# Mutating a minibinder against a phage nuclease domain

The target is the Phage-Barnase-EndoU-ColicinE5/D-RelE like nuclease 3 domain-containing protein.

Target sequence: MGSGYNGYMHTKGANERFKPKKLMNELRNSGVKYTEKDVVLVTKNYNGKLLWLEKGNELSGLEHIEMRHRNDFDANTNIQDLLMKILASKPLKHFSRKKGKELADIYLYKVNSKLYLVAYGDNGYIVSFYPYGEGGNYV

Starting binder: LSEAFLNSPPFRRFIKHELKQTLAMLRAAEARRARGEGGSEEDDRALLRRAEAELAADEDDEVVESDDPEFRAFLAQ

Predicted structure:
Amino acid sequence: MGSGYNGYMHTKGANERFKPKKLMNELRNSGVKYTEKDVVLVTKNYNGKLLWLEKGNELSGLEHIEMRHRNDFDANTNIQDLLMKILASKPLKHFSRKKGKELADIYLYKVNSKLYLVAYGDNGYIVSFYPYGEGGNYV
Amino acid sequence: LSEAFLNSPPFRRFIKHELKQTLAMLRAAEARRARGEGGSEEDDRALLRRAEAELAADEDDEVVESDDPEFRAFLAQ
Repeated sequence: MGSGYNGYMHTKGANERFKPKKLMNELRNSGVKYTEKDVVLVTKNYNGKLLWLEKGNELSGLEHIEMRHRNDFDANTNIQDLLMKILASKPLKHFSRKKGKELADIYLYKVNSKLYLVAYGDNGYIVSFYPYGEGGNYV
Repeated sequence: LSEAFLNSPPFRRFIKHELKQTLAMLRAAEARRARGEGGSEEDDRALLRRAEAELAADEDDEVVESDDPEFRAFLAQ
């Protein structure tokens, strides 16, 4: 059974846009645990922190975003493109929770008069991404 | 988007919930990677539910904003 998202799942076509060699090398050398074949985006946020998105499954990653939040985006929105643009912008707010050595972060962004949330871990693994609006969108 | 909205109890409750859920999802993802290929979708779902239950039992749910110097010092502990 596939992921259900052909255009954004793997390295078909030139992937210098979503997986530039330099940033993939940084990820490989970072020491974080990740699944190389499942990486669908590697990028840096506003402050230069290395972040990555995996295909994942219904529970986290691109598959989760597609399954849980696809309908919150415009039908023709490329989620990877939008996420890359949003992460490069300065967030309005940053919220954190620490539990022992574990850290979760949520960032709130405003881009083109819309609000977005991105959730990722201290190591840079992007867990979820969705627009935030009246009526609420939840992980 | 006003400061009053960002400080409102409903928004703060929402963020508190989302942070706990994010931690649960991070734990599940780490467990999935440690298990390797061959795990089922049902196994992954069970991992997430266990993480959710463990974090729901925690008594401390304080949310801290990161642009505060005091918050930065707290995170460094």

Every structure and effect described here is a computed prediction, and none comes from a binding measurement.

## Around the target's F95 and V127

Step 1 is E65→W, in a binder loop where the glutamate forms a salt bridge with target K93 and rests against F95. Predicted binding is unchanged, so the starting design remains the incumbent, the best design so far. Tryptophan keeps the F95 contact without the salt bridge, suggesting that the charge pair is dispensable.

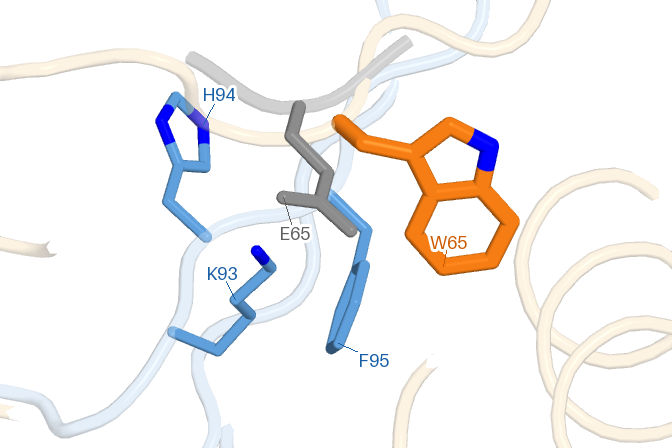
E65→W beside target K93, H94 and F95, with the old side chain gray, the new one orange and target residues blue. Dashes in these pictures mark polar contacts in a single prediction; a bond that most other predictions lack is treated as absent in the text.

Step 2, F74→D, replaces a helix 4 phenylalanine that has no lasting contact with the target. The variant scores level with the incumbent. Aspartate makes no lasting contact either, which probably explains the tolerance.

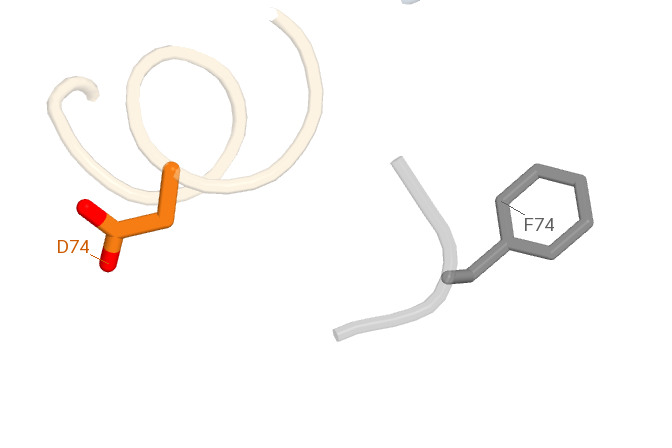
F74→D, with the old binder laid onto the new pose and no target residue near enough to draw.

In step 3, L26→G removes a helix 2 side chain lying against target A104, G121 and V127. Predicted binding holds steady. Glycine only grazes target L103 and V127, and it usually weakens helices, so the contacts do not explain why this costs so little.

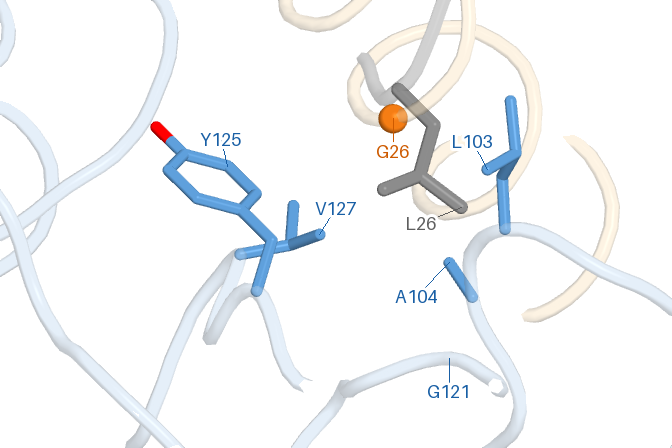
L26→G with target L103, A104, G121, Y125 and V127.

Step 4 makes F11→Y in helix 2, where the ring sits against target F95 and Y132. The result is a large predicted loss. Tyrosine keeps F95 but loses Y132, the binder shifts, and its F5, F14 and L19 part from target Y132, Y130 and A104, respectively. This aromatic cluster may have no room or hydrogen-bonding partner for an added hydroxyl.

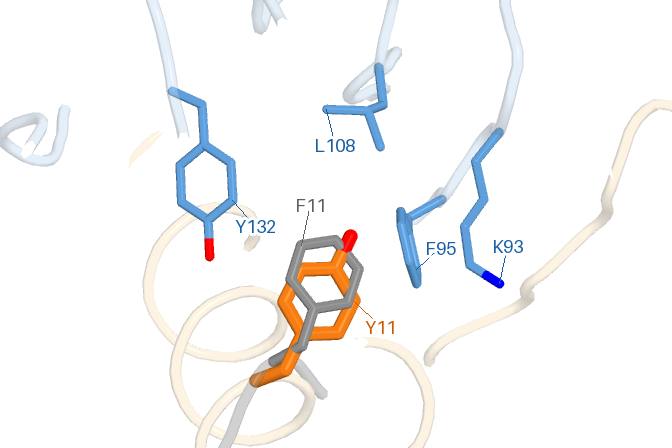
F11→Y among target K93, F95, L108 and Y132.

## The acidic loop and the target's strands

Step 5, D58→Y, changes a binder loop aspartate that forms salt bridges with target R97 and K99. The mutation is predicted to destabilize the complex severely. No reliable binding position emerges, so new contacts cannot be assigned. Losing the charge that matches this basic patch is a likely cause, though tyrosine's bulk could contribute.

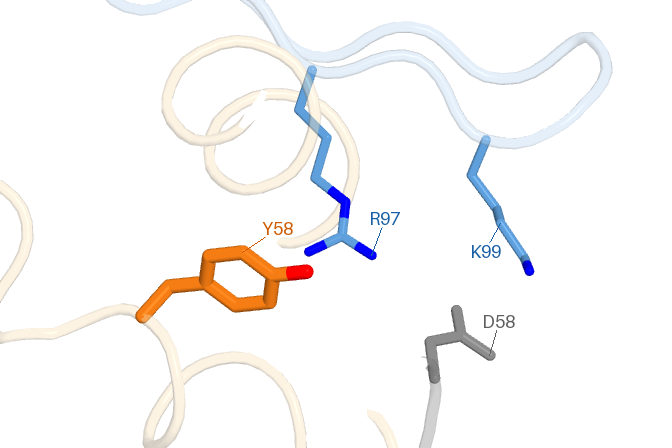
D58→Y near target R97 and K99, with the variant laid onto the earlier design's pose.

Step 6 tries D60→W in the same loop, where the aspartate has a backbone hydrogen bond to target R97. There is neither a predicted gain nor a loss. Tryptophan gives up that bond and lies against R97 and K99. Its ring may compensate by covering their long side chains.

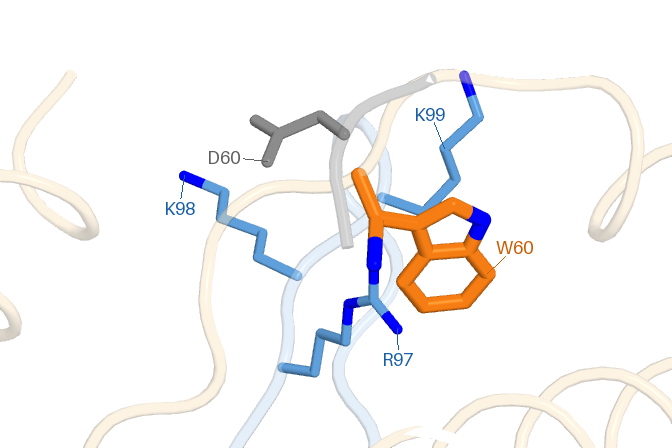
D60→W beside target R97, K98 and K99.

Step 7 is E18→F in helix 2. The glutamate touches target I106, Y138 and V139, and hydrogen-bonds to Y130 and the V139 backbone. The variant scores about the same as the incumbent. Phenylalanine settles against target I106, L117, A119, S128 and Y130, apparently trading hydrogen bonds for nonpolar packing of similar worth.

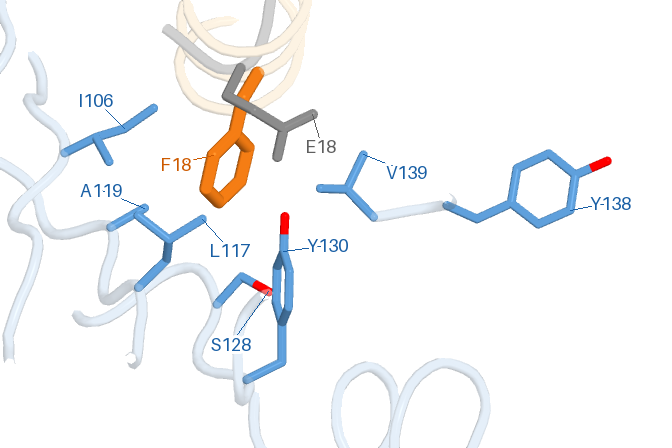
E18→F with target I106, L117, A119, S128, Y130, Y138 and V139.

In step 8, V64→Y alters a binder loop residue whose backbone hydrogen-bonds to that of target S96. The mutation is predicted to improve binding, and this variant becomes the incumbent. Tyrosine preserves the bond and also packs against S96, plausibly reinforcing the pairing with the target's strand. Farther away, binder R32 gains bonds to target E54 and Y125, so the benefit may not be purely local.

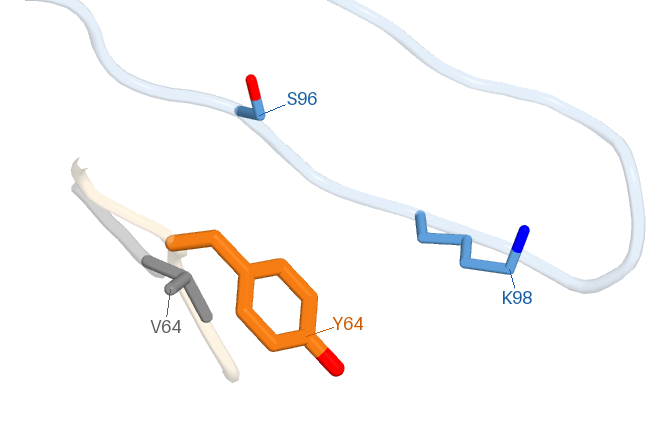
V64→Y next to target S96 and K98.

## Binder helices 2 and 3

Step 9, M25→N, shortens a helix 2 side chain that contacts target S60, H64 and V127. It scores below the incumbent. Asparagine keeps V127 and hydrogen-bonds to the backbone of target L59, but loses S60 and H64, while binder R32 loses its bonds. A short polar group probably cannot fill the space that methionine occupies.

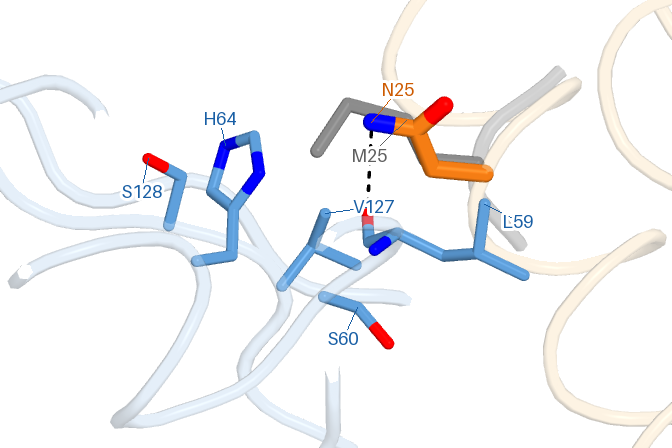
M25→N among target L59, S60, H64, V127 and S128.

Step 10 makes R32→I farther along helix 2, where arginine has a salt bridge with target E54 and a hydrogen bond to Y125. The predicted effect is neutral. Isoleucine merely brushes target N57 and L59, while binder R45 and L48 gain packing on target E58 and L59, respectively. The arginine's bonds seem replaceable, making them an unlikely sole cause of the previous two outcomes.

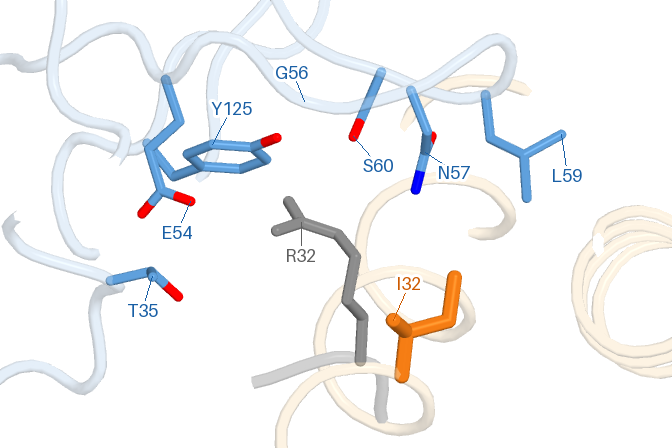
R32→I with target E54, N57, L59 and Y125 among the neighbors.

Step 11 is L55→W, at a helix 3 position with no persistent target contact in the incumbent. This mutation is predicted to impair binding. Tryptophan finds no persistent partner either, and binder R32 loses its hydrogen bond to target Y125. The contacts offer no clear explanation, although the large ring might disturb the binder's own packing.

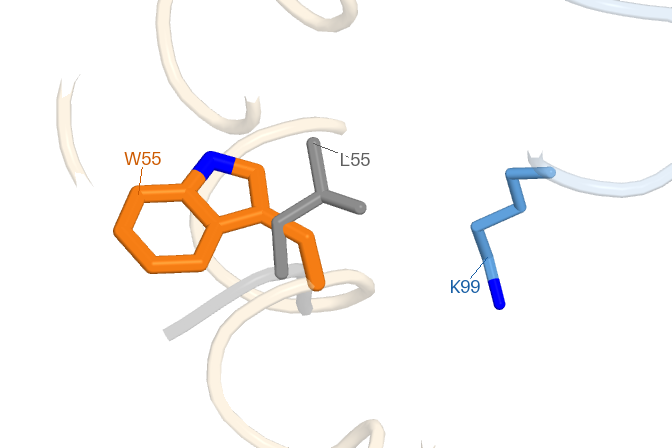
L55→W near target K99.

Step 12, E41→R, reverses the charge of a helix 3 residue that only skims target N57 and E58. Predicted binding stays where it was. Arginine packs against E58 and forms a salt bridge with it, but binder R32 loses its bonds to target E54 and Y125. The new pair may be too exposed to water to add much.

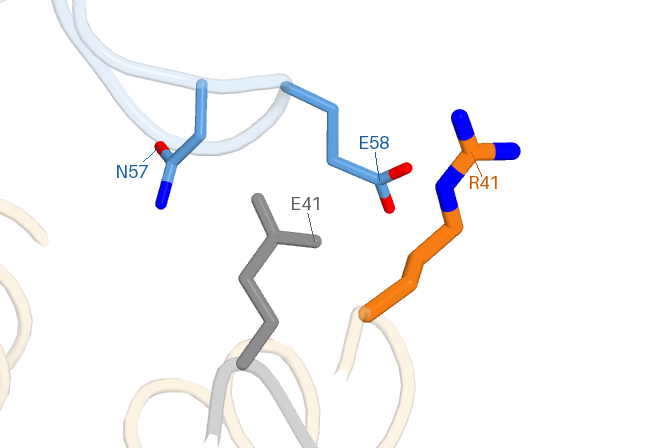
E41→R beside target N57 and E58.

## Charged and peripheral positions

In step 13, E62→Q neutralizes a binder loop residue in marginal contact with target S96 and R97. The variant ties with the incumbent in the prediction. Glutamine is just as loosely engaged, suggesting that this charge contributes little.

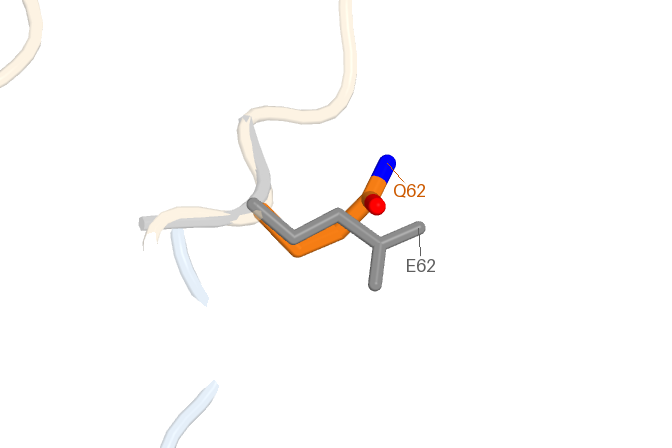
E62→Q, with no target residue near enough to draw.

Step 14 introduces A76→R in helix 4, where alanine scarcely reaches target K98, L103 and D122. It is predicted to stabilize the complex, and the variant takes over as incumbent, with Y64 retained. Arginine packs against D122 and forms a salt bridge with it. Reaching this acidic partner likely outweighs the repulsion from nearby target K49.

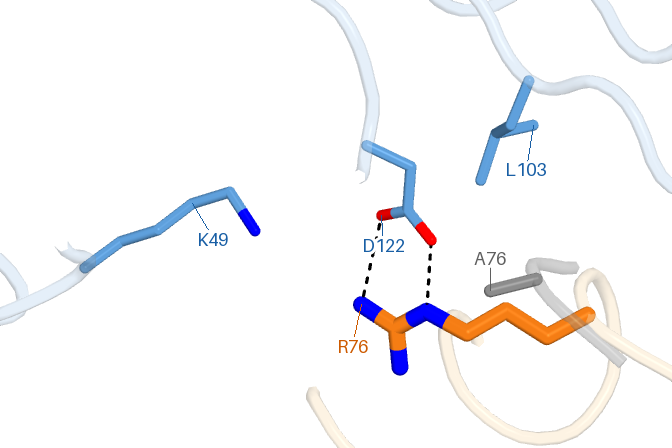
A76→R with target K49, L103 and D122.

Step 15, R13→E, reverses a helix 2 charge that has no stable contact with the target. The outcome is a predicted loss. Glutamate also lacks a target partner, so direct contacts do not account for it. An effect on the binder's own helix or its overall charge is possible.

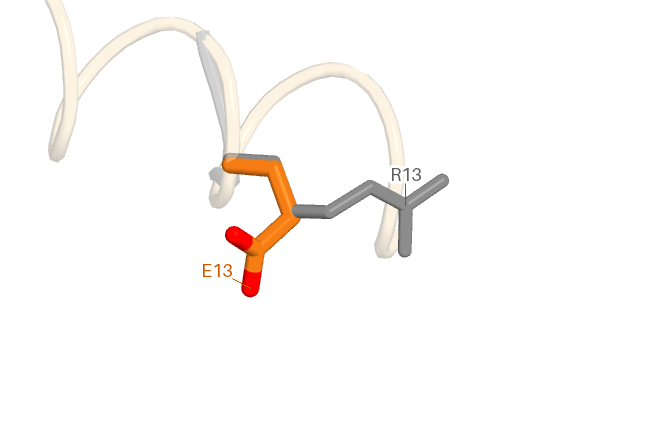
R13→E, with no target residue close enough to show.

Step 16 returns to the binder loop with D60→N, at the aspartate with a backbone hydrogen bond to target R97. The variant scores on a par with the incumbent. Asparagine keeps the bond. Together with the tryptophan result, this suggests that position 60 needs neither a negative charge nor a small side chain.

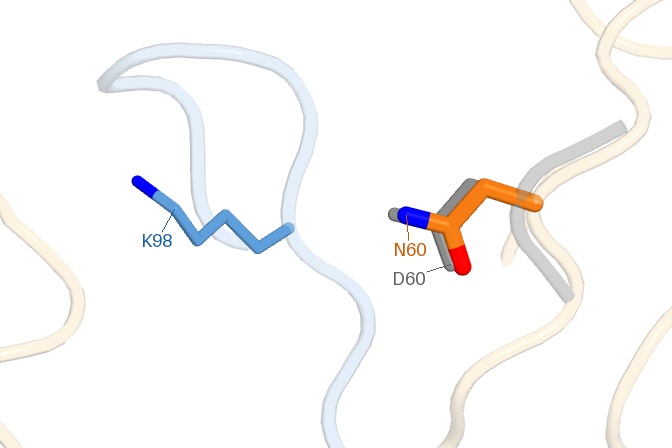
D60→N near target K98.

## The whole interface

The best design carries V64→Y + A76→R and scores far above the starting binder, with a confidently predicted interface.

Final binder: LSEAFLNSPPFRRFIKHELKQTLAMLRAAEARRARGEGGSEEDDRALLRRAEAELAADEDDEVYESDDPEFRAFLRQ

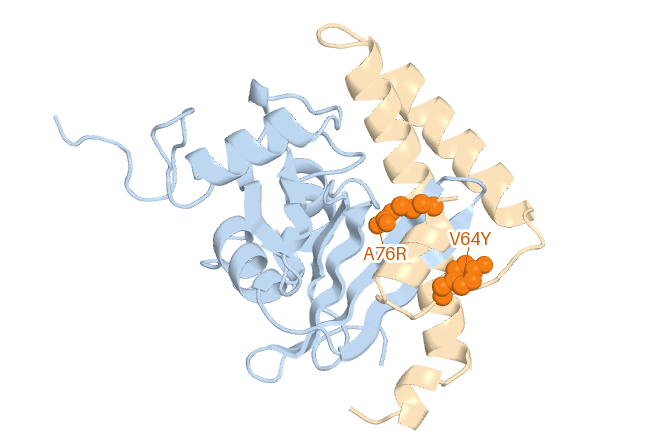
The final complex, with the target pale blue, the binder pale orange and the side chains that differ from the start as orange spheres.

The predictions favor keeping phenylalanine at binder position 11, against target F95 and Y132, and aspartate at 58, facing target R97 and K99. At 25 they prefer a long nonpolar side chain reaching target S60, H64 and V127. The predicted gains come from a tyrosine at 64 that packs on target S96 while preserving the backbone pairing, and an arginine at 76 that reaches target D122. In the final model, binder L19 also lies across the target's strands and binder R72 pairs with target D105 and D122, though neither position was varied.

Binder positions 18, 26, 32, 41, 60, 62, 65 and 74 accept the substitutions tried without a predicted benefit, so a new salt bridge or a larger side chain is not enough by itself. The predictions argue against a hydroxyl on the ring at 11, a bulky neutral residue at 58 and a short polar one at 25. They also disfavor tryptophan at 55 and glutamate at 13, so a position that lacks steady target contact is not necessarily free to change.